Q: The target is Group-specific protein, with this sequence: MNNGLKFKIFELHCLVQKTYSDIKIACDIAIYQENTSKYLISLGFLNKSYMTYIEAKRFYRENEELVSVEFDNFFDMYDKLENELKQVISTEDKNPSLLHSRLDQFQQKVENINDLIKVLQNAR

The starting nanobody has this sequence: QLQLVESGGGLVQAGGSMRLSCAASGSISDNLMGWHRQAPGKQRELVAAIVSKIIDYDDSVKGRFTISRDNTKNTVYLQMNSLKVEDTAVYYCARQHLKDPDKVYWGQGTQVTVSS

Computed backbone of the complex, before any changes:
Amino acid sequence: MNNGLKFKIFELHCLVQKTYSDIKIACDIAIYQENTSKYLISLGFLNKSYMTYIEAKRFYRENEELVSVEFDNFFDMYDKLENELKQVISTEDKNPSLLHSRLDQFQQKVENINDLIKVLQNAR
Amino acid sequence: QLQLVESGGGLVQAGGSMRLSCAASGSISDNLMGWHRQAPGKQRELVAAIVSKIIDYDDSVKGRFTISRDNTKNTVYLQMNSLKVEDTAVYYCARQHLKDPDKVYWGQGTQVTVSS
């Protein structure tokens, strides 16, 4: 992997991991905590994740050589997960079973990116 | 099990074009596919790799060579244009599955000879 591509793909991957980490925390709070302040706390982590997501999406759009099914699926699945979490927060849903399913689907998209990065690193 | 068969090599004049093919015995859609080459007395080097839509070229071939694939035929191609004598080598197809990245499967190679 040439140095220009290596730098760009690692930068995007770092943004993906941070985006994932923060929305996973937001979802886990909404699913597993039992106090009513959980929705406000969850919203805080969602907003943090969304700012990183916007940065990742802009970087992806600016770098056409990074275009892949794995990154496309990540961005598409993030939109679905975010919409479900917003609904859970706004309605104070006490039993958000669809959110858990959306989070599992999103985690699989992140793992597909991790696999992609690994084979690119090993191609040399 | 999985086999890779290179074809399309031969003799070509400098400045000419040649297309290599690599037919795989199974699906390549979840694989990194690559072309490597080994010139006499030199180490094998990566020429081009493709995984999903991401493509990586060695600097020495960038702009002259194009890697592509046809998932319906389980075949990967290397289009070589503006060939130079320095491109003379045995060209090898390689594959790595995304879920088992430590295993690399190699073809037997096809000779490319560029005459001046």

A: Every structure and outcome discussed here comes from computation rather than measurement.

Q: With each chain numbered sequentially, the first replacement is Lys53Glu in the binder's CDR2, where the lysine rests against target Val67. Is it likely to hurt the interaction?

A: Yes, it is predicted to hurt, so the starting sequence remains the working design. The variant has no reliable bound structure. Target Asp72 lies nearby, so turning a positive charge into a negative one may introduce repulsion.

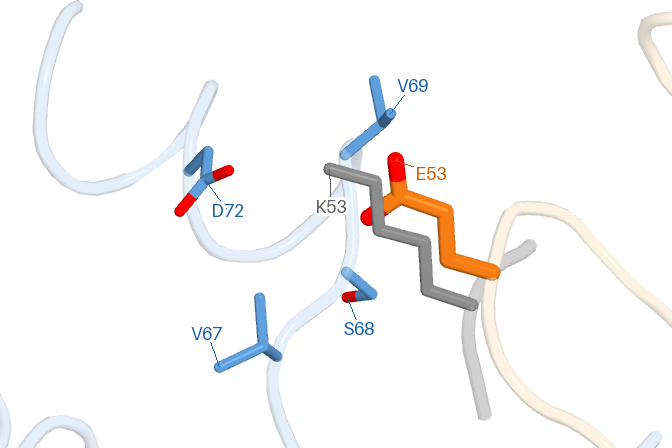
Lys53Glu is shown near target Val67 and Asp72, with the old side chain gray, the new one orange and the target's residues blue. Here and below, any dashes link polar atoms that lie close in one sampled model; only those that persist from model to model count as bonds in the text.

Q: Binder Val51, also in CDR2, sits against target Leu116 and Leu120. Relative to the working design, is Val51Phe a tighter or a looser binder?

A: Much looser, by prediction, and the phenylalanine cannot be placed with confidence. Both side chains are hydrophobic, so the likely trouble is fitting a large ring into a space that suits valine.

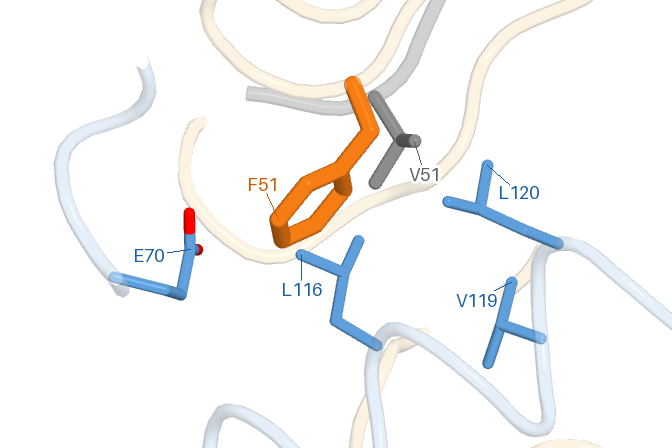
Val51Phe is shown with target Glu70, Leu116, Val119 and Leu120.

Q: Back at the binder lysine that touches target Val67, would Lys53Leu outcompete the working design?

A: No, it would be expected to lose, and its contacts are uncertain. Leucine could suit a valine neighbor, but like glutamate it gives up the positive charge, which suggests that charge matters here.

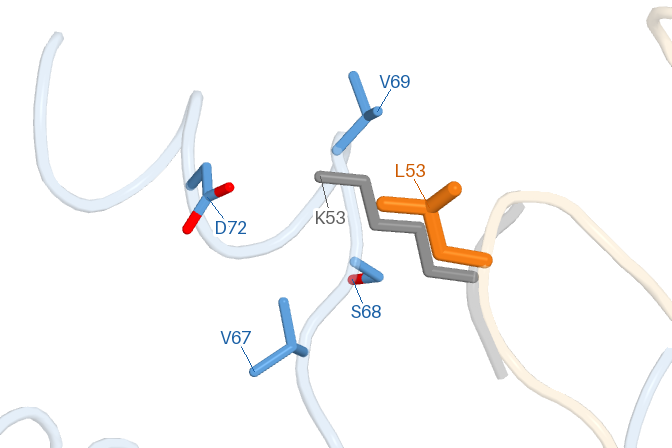
Lys53Leu appears beside target Val67, Ser68, Val69 and Asp72.

Q: Ser52 in the binder's CDR2 hydrogen-bonds to target Glu70 and the backbone of Val69. What happens to binding with Ser52Lys?

A: Predicted binding falls sharply, with no dependable bound arrangement. Serine makes its bonds at short range. Lysine is probably too long to reproduce them, even though its charge complements the glutamate.

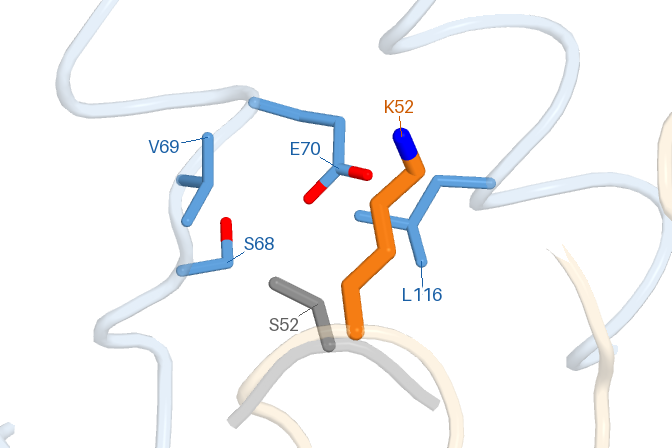
Ser52Lys is laid onto the earlier design's pose, near target Ser68, Val69 and Glu70.

Q: Pro101 in the binder's CDR3 lies against target Lys118 and Val119. Is Pro101Phe likely to harm the interaction?

A: Yes, the predicted harm is large, and no clear binding geometry emerges. Proline is compact, and a projecting aromatic ring may keep the loop from settling against the target helix.

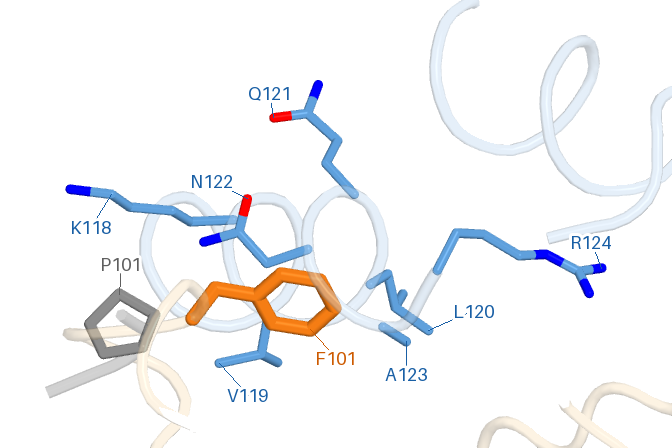
Pro101Phe is overlaid on the earlier design's pose, beside target Lys118, Val119 and Asn122.

Q: Binder Asp56 in CDR2 hydrogen-bonds to target Asn2 and the backbone of Met1 and Asn2. It also touches Met1 and Leu5 and forms a salt bridge with Arg124. Is Asp56Met tighter or looser than the working design?

A: Far looser in the prediction, with its contacts unresolved. Methionine could offer nonpolar packing, but it lacks the carboxylate behind those polar bonds, which probably anchor this part of the binder.

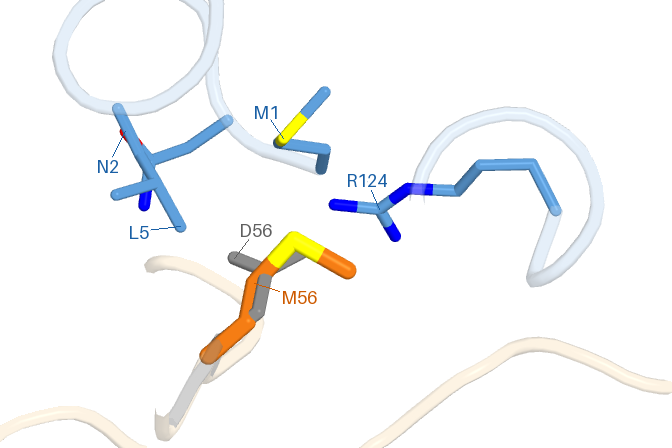
Asp56Met is laid onto the earlier design's pose, among target Met1, Asn2, Leu5 and Arg124.

Q: Binder Gln96 in CDR3 only grazes target Val119, Asn122 and Ala123. Would Gln96Tyr outcompete the working design?

A: No, it is predicted to lose by a wide margin, and it yields no trustworthy complex. Such light contacts do not explain so large a loss, though there may be too little room for a rigid ring.

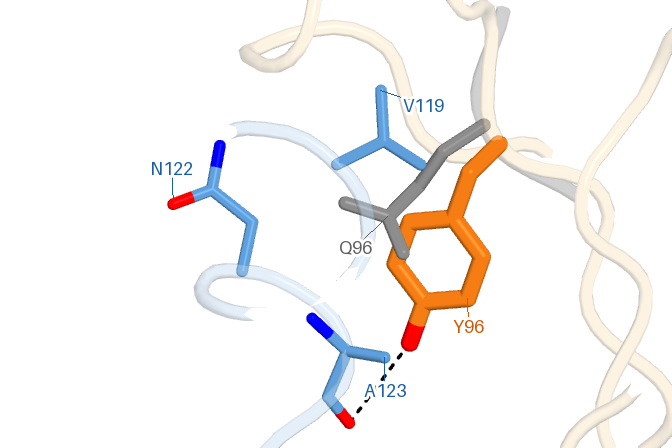
Gln96Tyr is shown with target Val119, Asn122 and Ala123.

Q: Leu32 in the binder's CDR1 nestles against target Val119, Leu120 and Ala123. What does Leu32Phe do to binding?

A: Modelled binding goes down, and the ring's position is uncertain. This nonpolar patch seems to need a particular shape, which a broad, flat side chain may match less well than leucine.

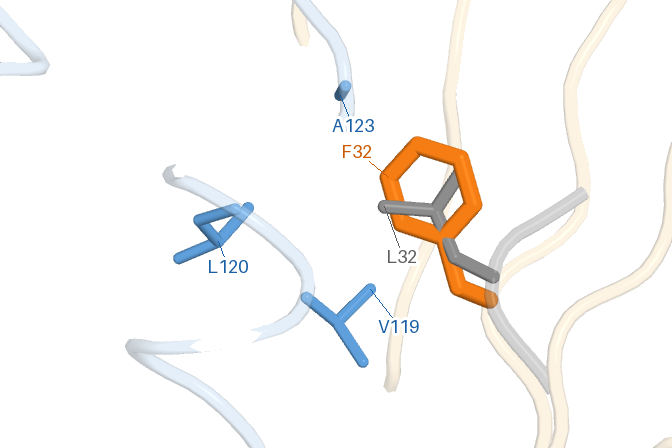
Leu32Phe appears beside target Val119, Leu120 and Ala123.

Q: Binder Asp102 in CDR3 makes only glancing contact with target Asn122. Is Asp102Tyr likely to hurt the interaction?

A: Yes, it is expected to hurt badly, leaving no well-defined complex. The old contact alone does not account for that. Target Lys118 is close, so losing the negative charge may matter, as may the added bulk.

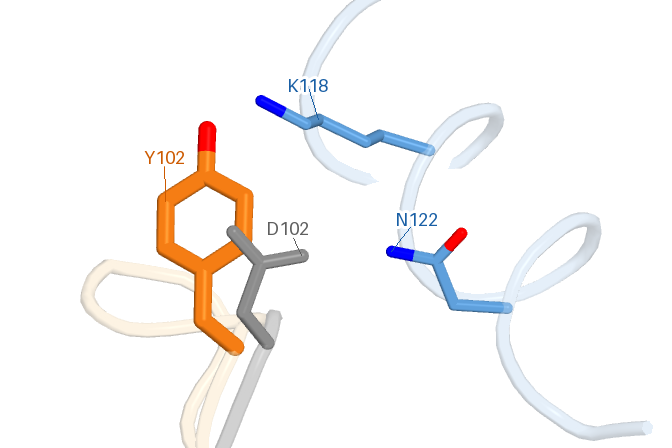
Asp102Tyr is overlaid on the earlier design's pose, near target Lys118 and Asn122.

Q: Binder Ile54 in CDR2 fits against target Leu66, Ser68 and Leu120. Does Ile54Glu make a tighter or a looser binder?

A: A much looser one is predicted, without a reliable structure. Isoleucine occupies a largely hydrophobic site, where glutamate would probably have to shed its water with little compensation.

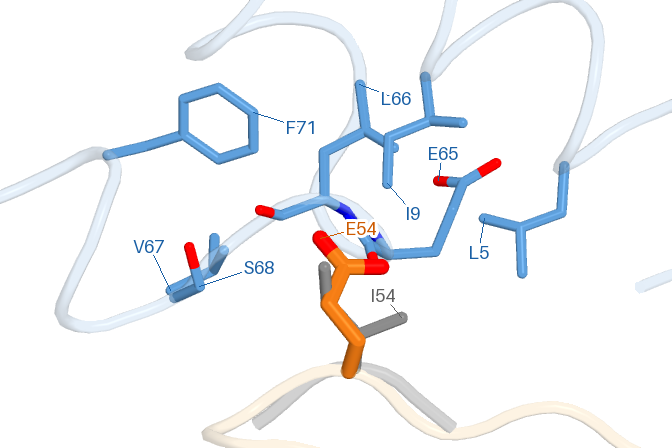
Ile54Glu is laid onto the earlier design's pose, among target Leu5, Ile9, Leu66 and Ser68.

Q: Returning to binder Pro101, which touches target Lys118 and Val119, would Pro101Ala outcompete the working design?

A: Yes, it is predicted to, and it becomes the working design. Alanine keeps the packing against both residues, so the contacts alone do not explain the gain. It stays small, unlike phenylalanine, and may let the loop settle better without proline's backbone constraint.

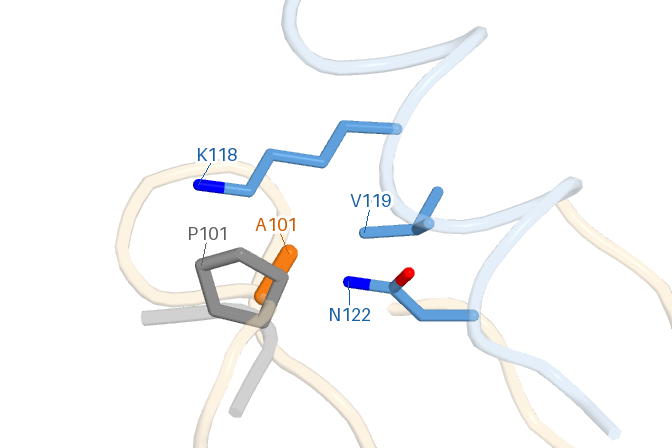
Pro101Ala is shown with target Lys118, Val119 and Asn122.

Q: With Ala101 in place, binder Leu32 still meets target Val119, Leu120 and Ala123. What happens to binding with Leu32Ile?

A: It drops steeply in the prediction, and the new contacts cannot be assigned. Isoleucine has leucine's size but branches closer to the backbone. Together with the phenylalanine result, this suggests that the patch selects for shape as well as hydrophobicity.

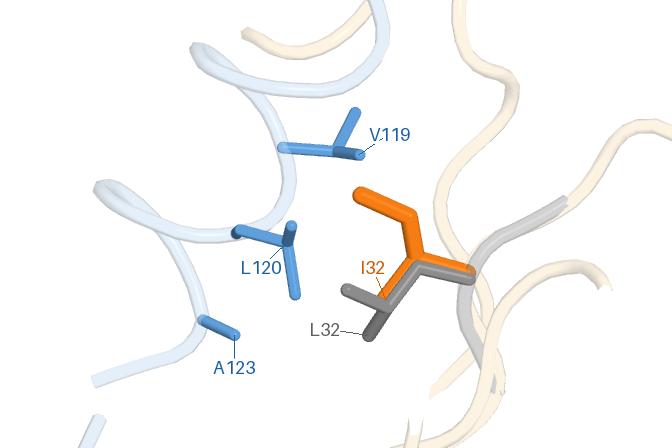
Leu32Ile is overlaid on the earlier design's pose, beside target Val119, Leu120 and Ala123.

Q: In the working design, Lys99 of CDR3 hydrogen-bonds to target Asn112 and forms a salt bridge with Asp115. Is Lys99Thr likely to weaken the interaction?

A: Yes, the computed interaction is much weaker, with no convincing bound arrangement. Threonine is short and uncharged, so it cannot form the salt bridge and probably cannot reach the asparagine.

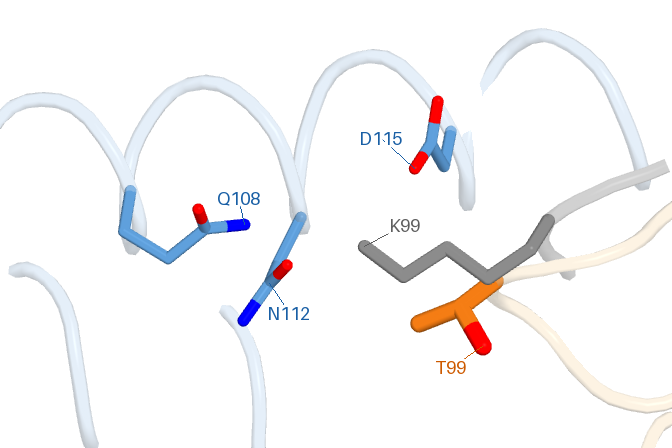
Lys99Thr appears with target Gln108, Asn112 and Asp115.

Q: Binder Ser52 now touches target Ser68 while bonding to Glu70 and the Val69 backbone. On the Ala101 background, is Ser52Lys tighter or looser?

A: Again it is predicted to be far looser, and its placement is unclear. The change in CDR3 apparently does nothing to relax the preference for a small hydrogen-bonding side chain here.

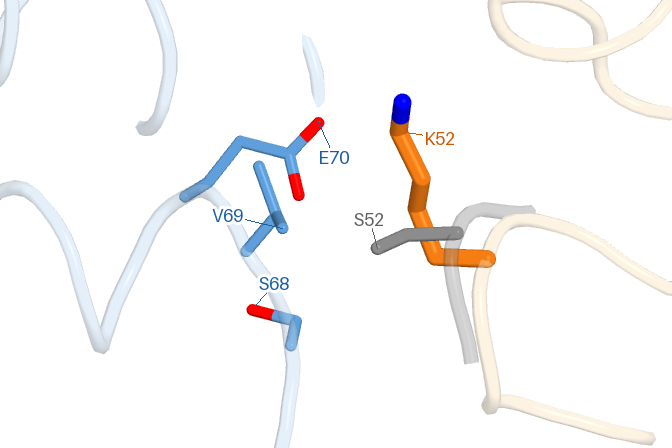
Ser52Lys is shown beside target Ser68, Val69 and Glu70.

Q: Binder Lys53 still leans on target Val67. Would Lys53Arg outcompete the working design?

A: Yes, it is expected to win, and Arg53 is carried forward with Ala101. Arginine keeps the Val67 contact and adds a salt bridge with target Asp72. Elsewhere, binder Asp102 gains a hydrogen bond to target Asn122. Arginine's longer reach may bring the positive charge closer to Asp72, which fits the losses with glutamate and leucine.

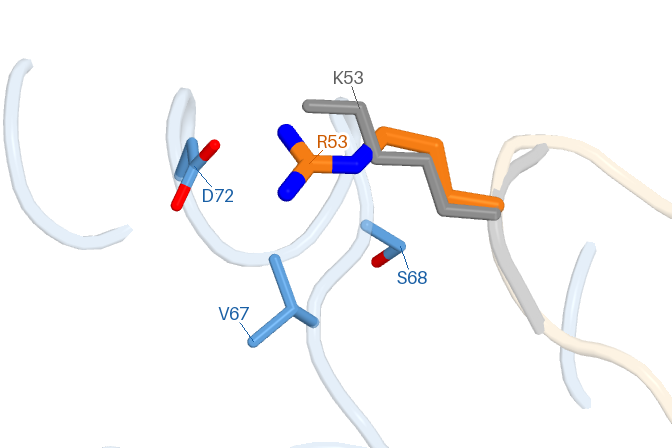
Lys53Arg is shown with target Val67, Ser68 and Asp72.

Q: Binder Asp56 now bonds to target Asn2 and the backbone of Met1 and Asn2, and lies against Met1 and Leu5. How does binding respond to Asp56Trp?

A: It is predicted to fall a long way, with no credible placement for the variant. Like methionine, tryptophan removes a compact hydrogen-bond acceptor, and its bulk may also crowd the start of the target chain.

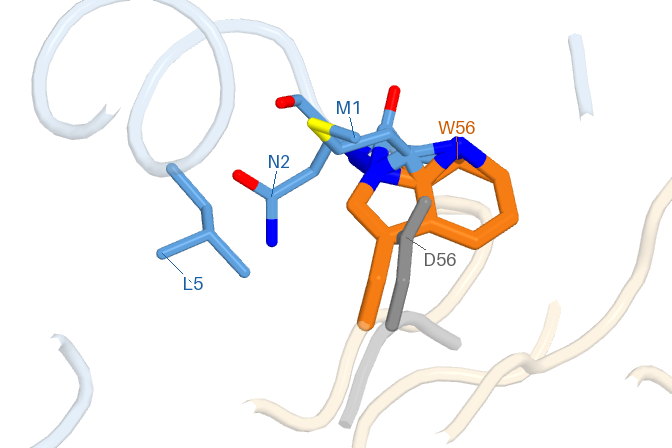
Asp56Trp appears beside target Met1, Asn2 and Leu5.

Q: Binder Val51 remains against target Leu116 and Leu120. Is Val51Tyr likely to hurt the interaction?

A: Yes, the prediction is weaker binding, so valine stays. Tyrosine touches target Leu116 and Glu70 and hydrogen-bonds to the latter, but gives up Leu120. Binder Ser52 loses its bonds to Glu70 and the Val69 backbone, and binder framework residue Leu46 loses contact with target Ala123. As with phenylalanine, the ring probably takes too much room, so its new bond comes at its neighbors' expense.

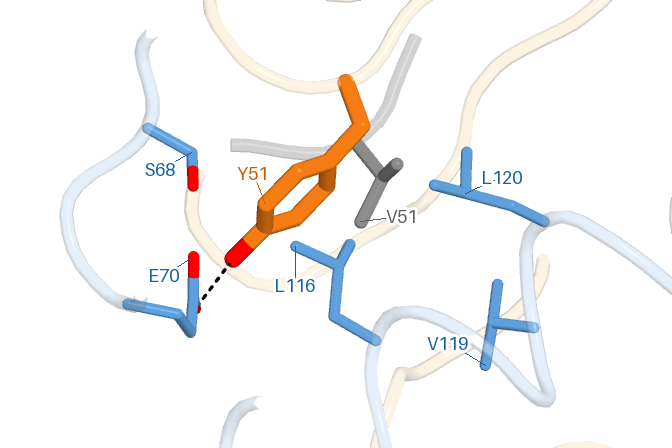
Val51Tyr is shown among target Ser68, Glu70, Leu116 and Leu120.

Q: Binder Leu98 in CDR3 currently rests on target Leu116 and Val119. Relative to the working design, is Leu98Ile tighter or looser?

A: Tighter, by prediction, and the replacement is kept. Isoleucine packs against target Asp115 instead. Binder Gln96 gains packing with target Val119, and binder Ala101 with target Asn122, while binder Leu46 loses its contact with target Ala123. The different branching may seat CDR3 better along the helix, spreading the benefit across the loop.

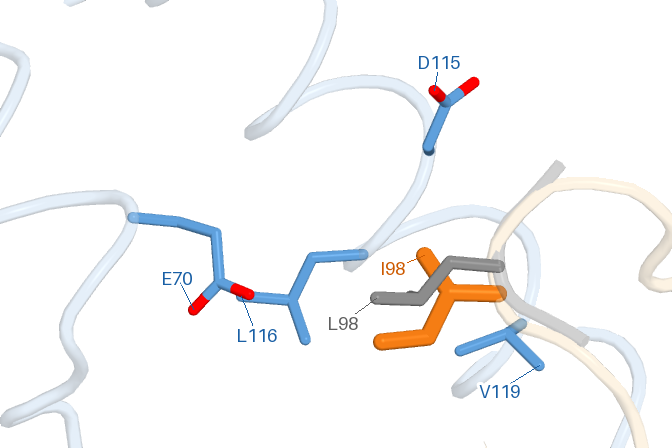
Leu98Ile appears with target Asp115, Leu116 and Val119.

Q: Which design is best overall?

A: The one combining Lys53Arg, Leu98Ile and Pro101Ala, with this sequence: QLQLVESGGGLVQAGGSMRLSCAASGSISDNLMGWHRQAPGKQRELVAAIVSRIIDYDDSVKGRFTISRDNTKNTVYLQMNSLKVEDTAVYYCARQHIKDADKVYWGQGTQVTVSS

It is predicted to bind far better than the start, with moderate confidence in the modelled interface. In this model, binder Arg53 touches target Val67 without the Asp72 salt bridge, and binder Ser52 bonds to target Glu70 but not the Val69 backbone, so those two earlier bonds deserve caution.

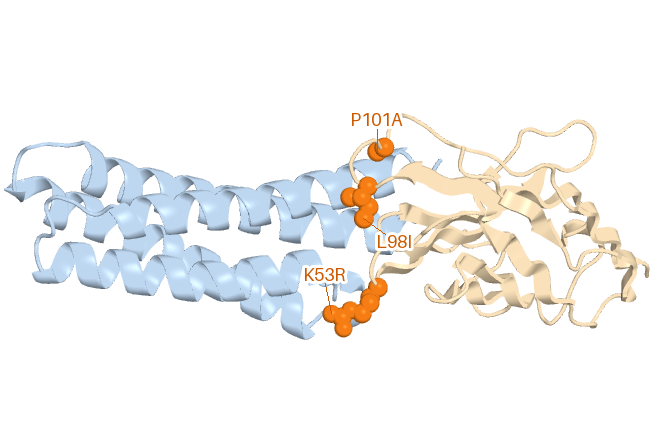
The whole final complex is shown with the target pale blue, the binder pale orange and the side chains that differ from the start as orange spheres.

Q: What does this target want from a binder?

A: The predictions favor closely fitted aliphatic side chains on the hydrophobic surface around target Leu116, Val119 and Leu120, supplied by binder Leu32, Val51 and Ile54. Around these they favor specific polar partners: a small Ser52 for target Glu70, an acidic Asp56 for target Met1 and Asn2, and a long, positive Lys99 for target Asn112 and Asp115. Binder position 53 does best with a positive charge, especially arginine.

In CDR3, they favor isoleucine at 98 and a small alanine at 101. They also favor keeping Gln96, which ends up against target Val119 and bonded to the Asn122 backbone, and Asp102, which pairs with target Lys118 and Asn122.

The predictions disfavor aromatic rings at binder positions 32, 51, 56, 96, 101 and 102, lysine at 52, glutamate at 54, and removal of the charges at 53, 56, 99 and 102. Even a conservative replacement depends on its site, since changing leucine to isoleucine is predicted to help at 98 and to hurt badly at 32.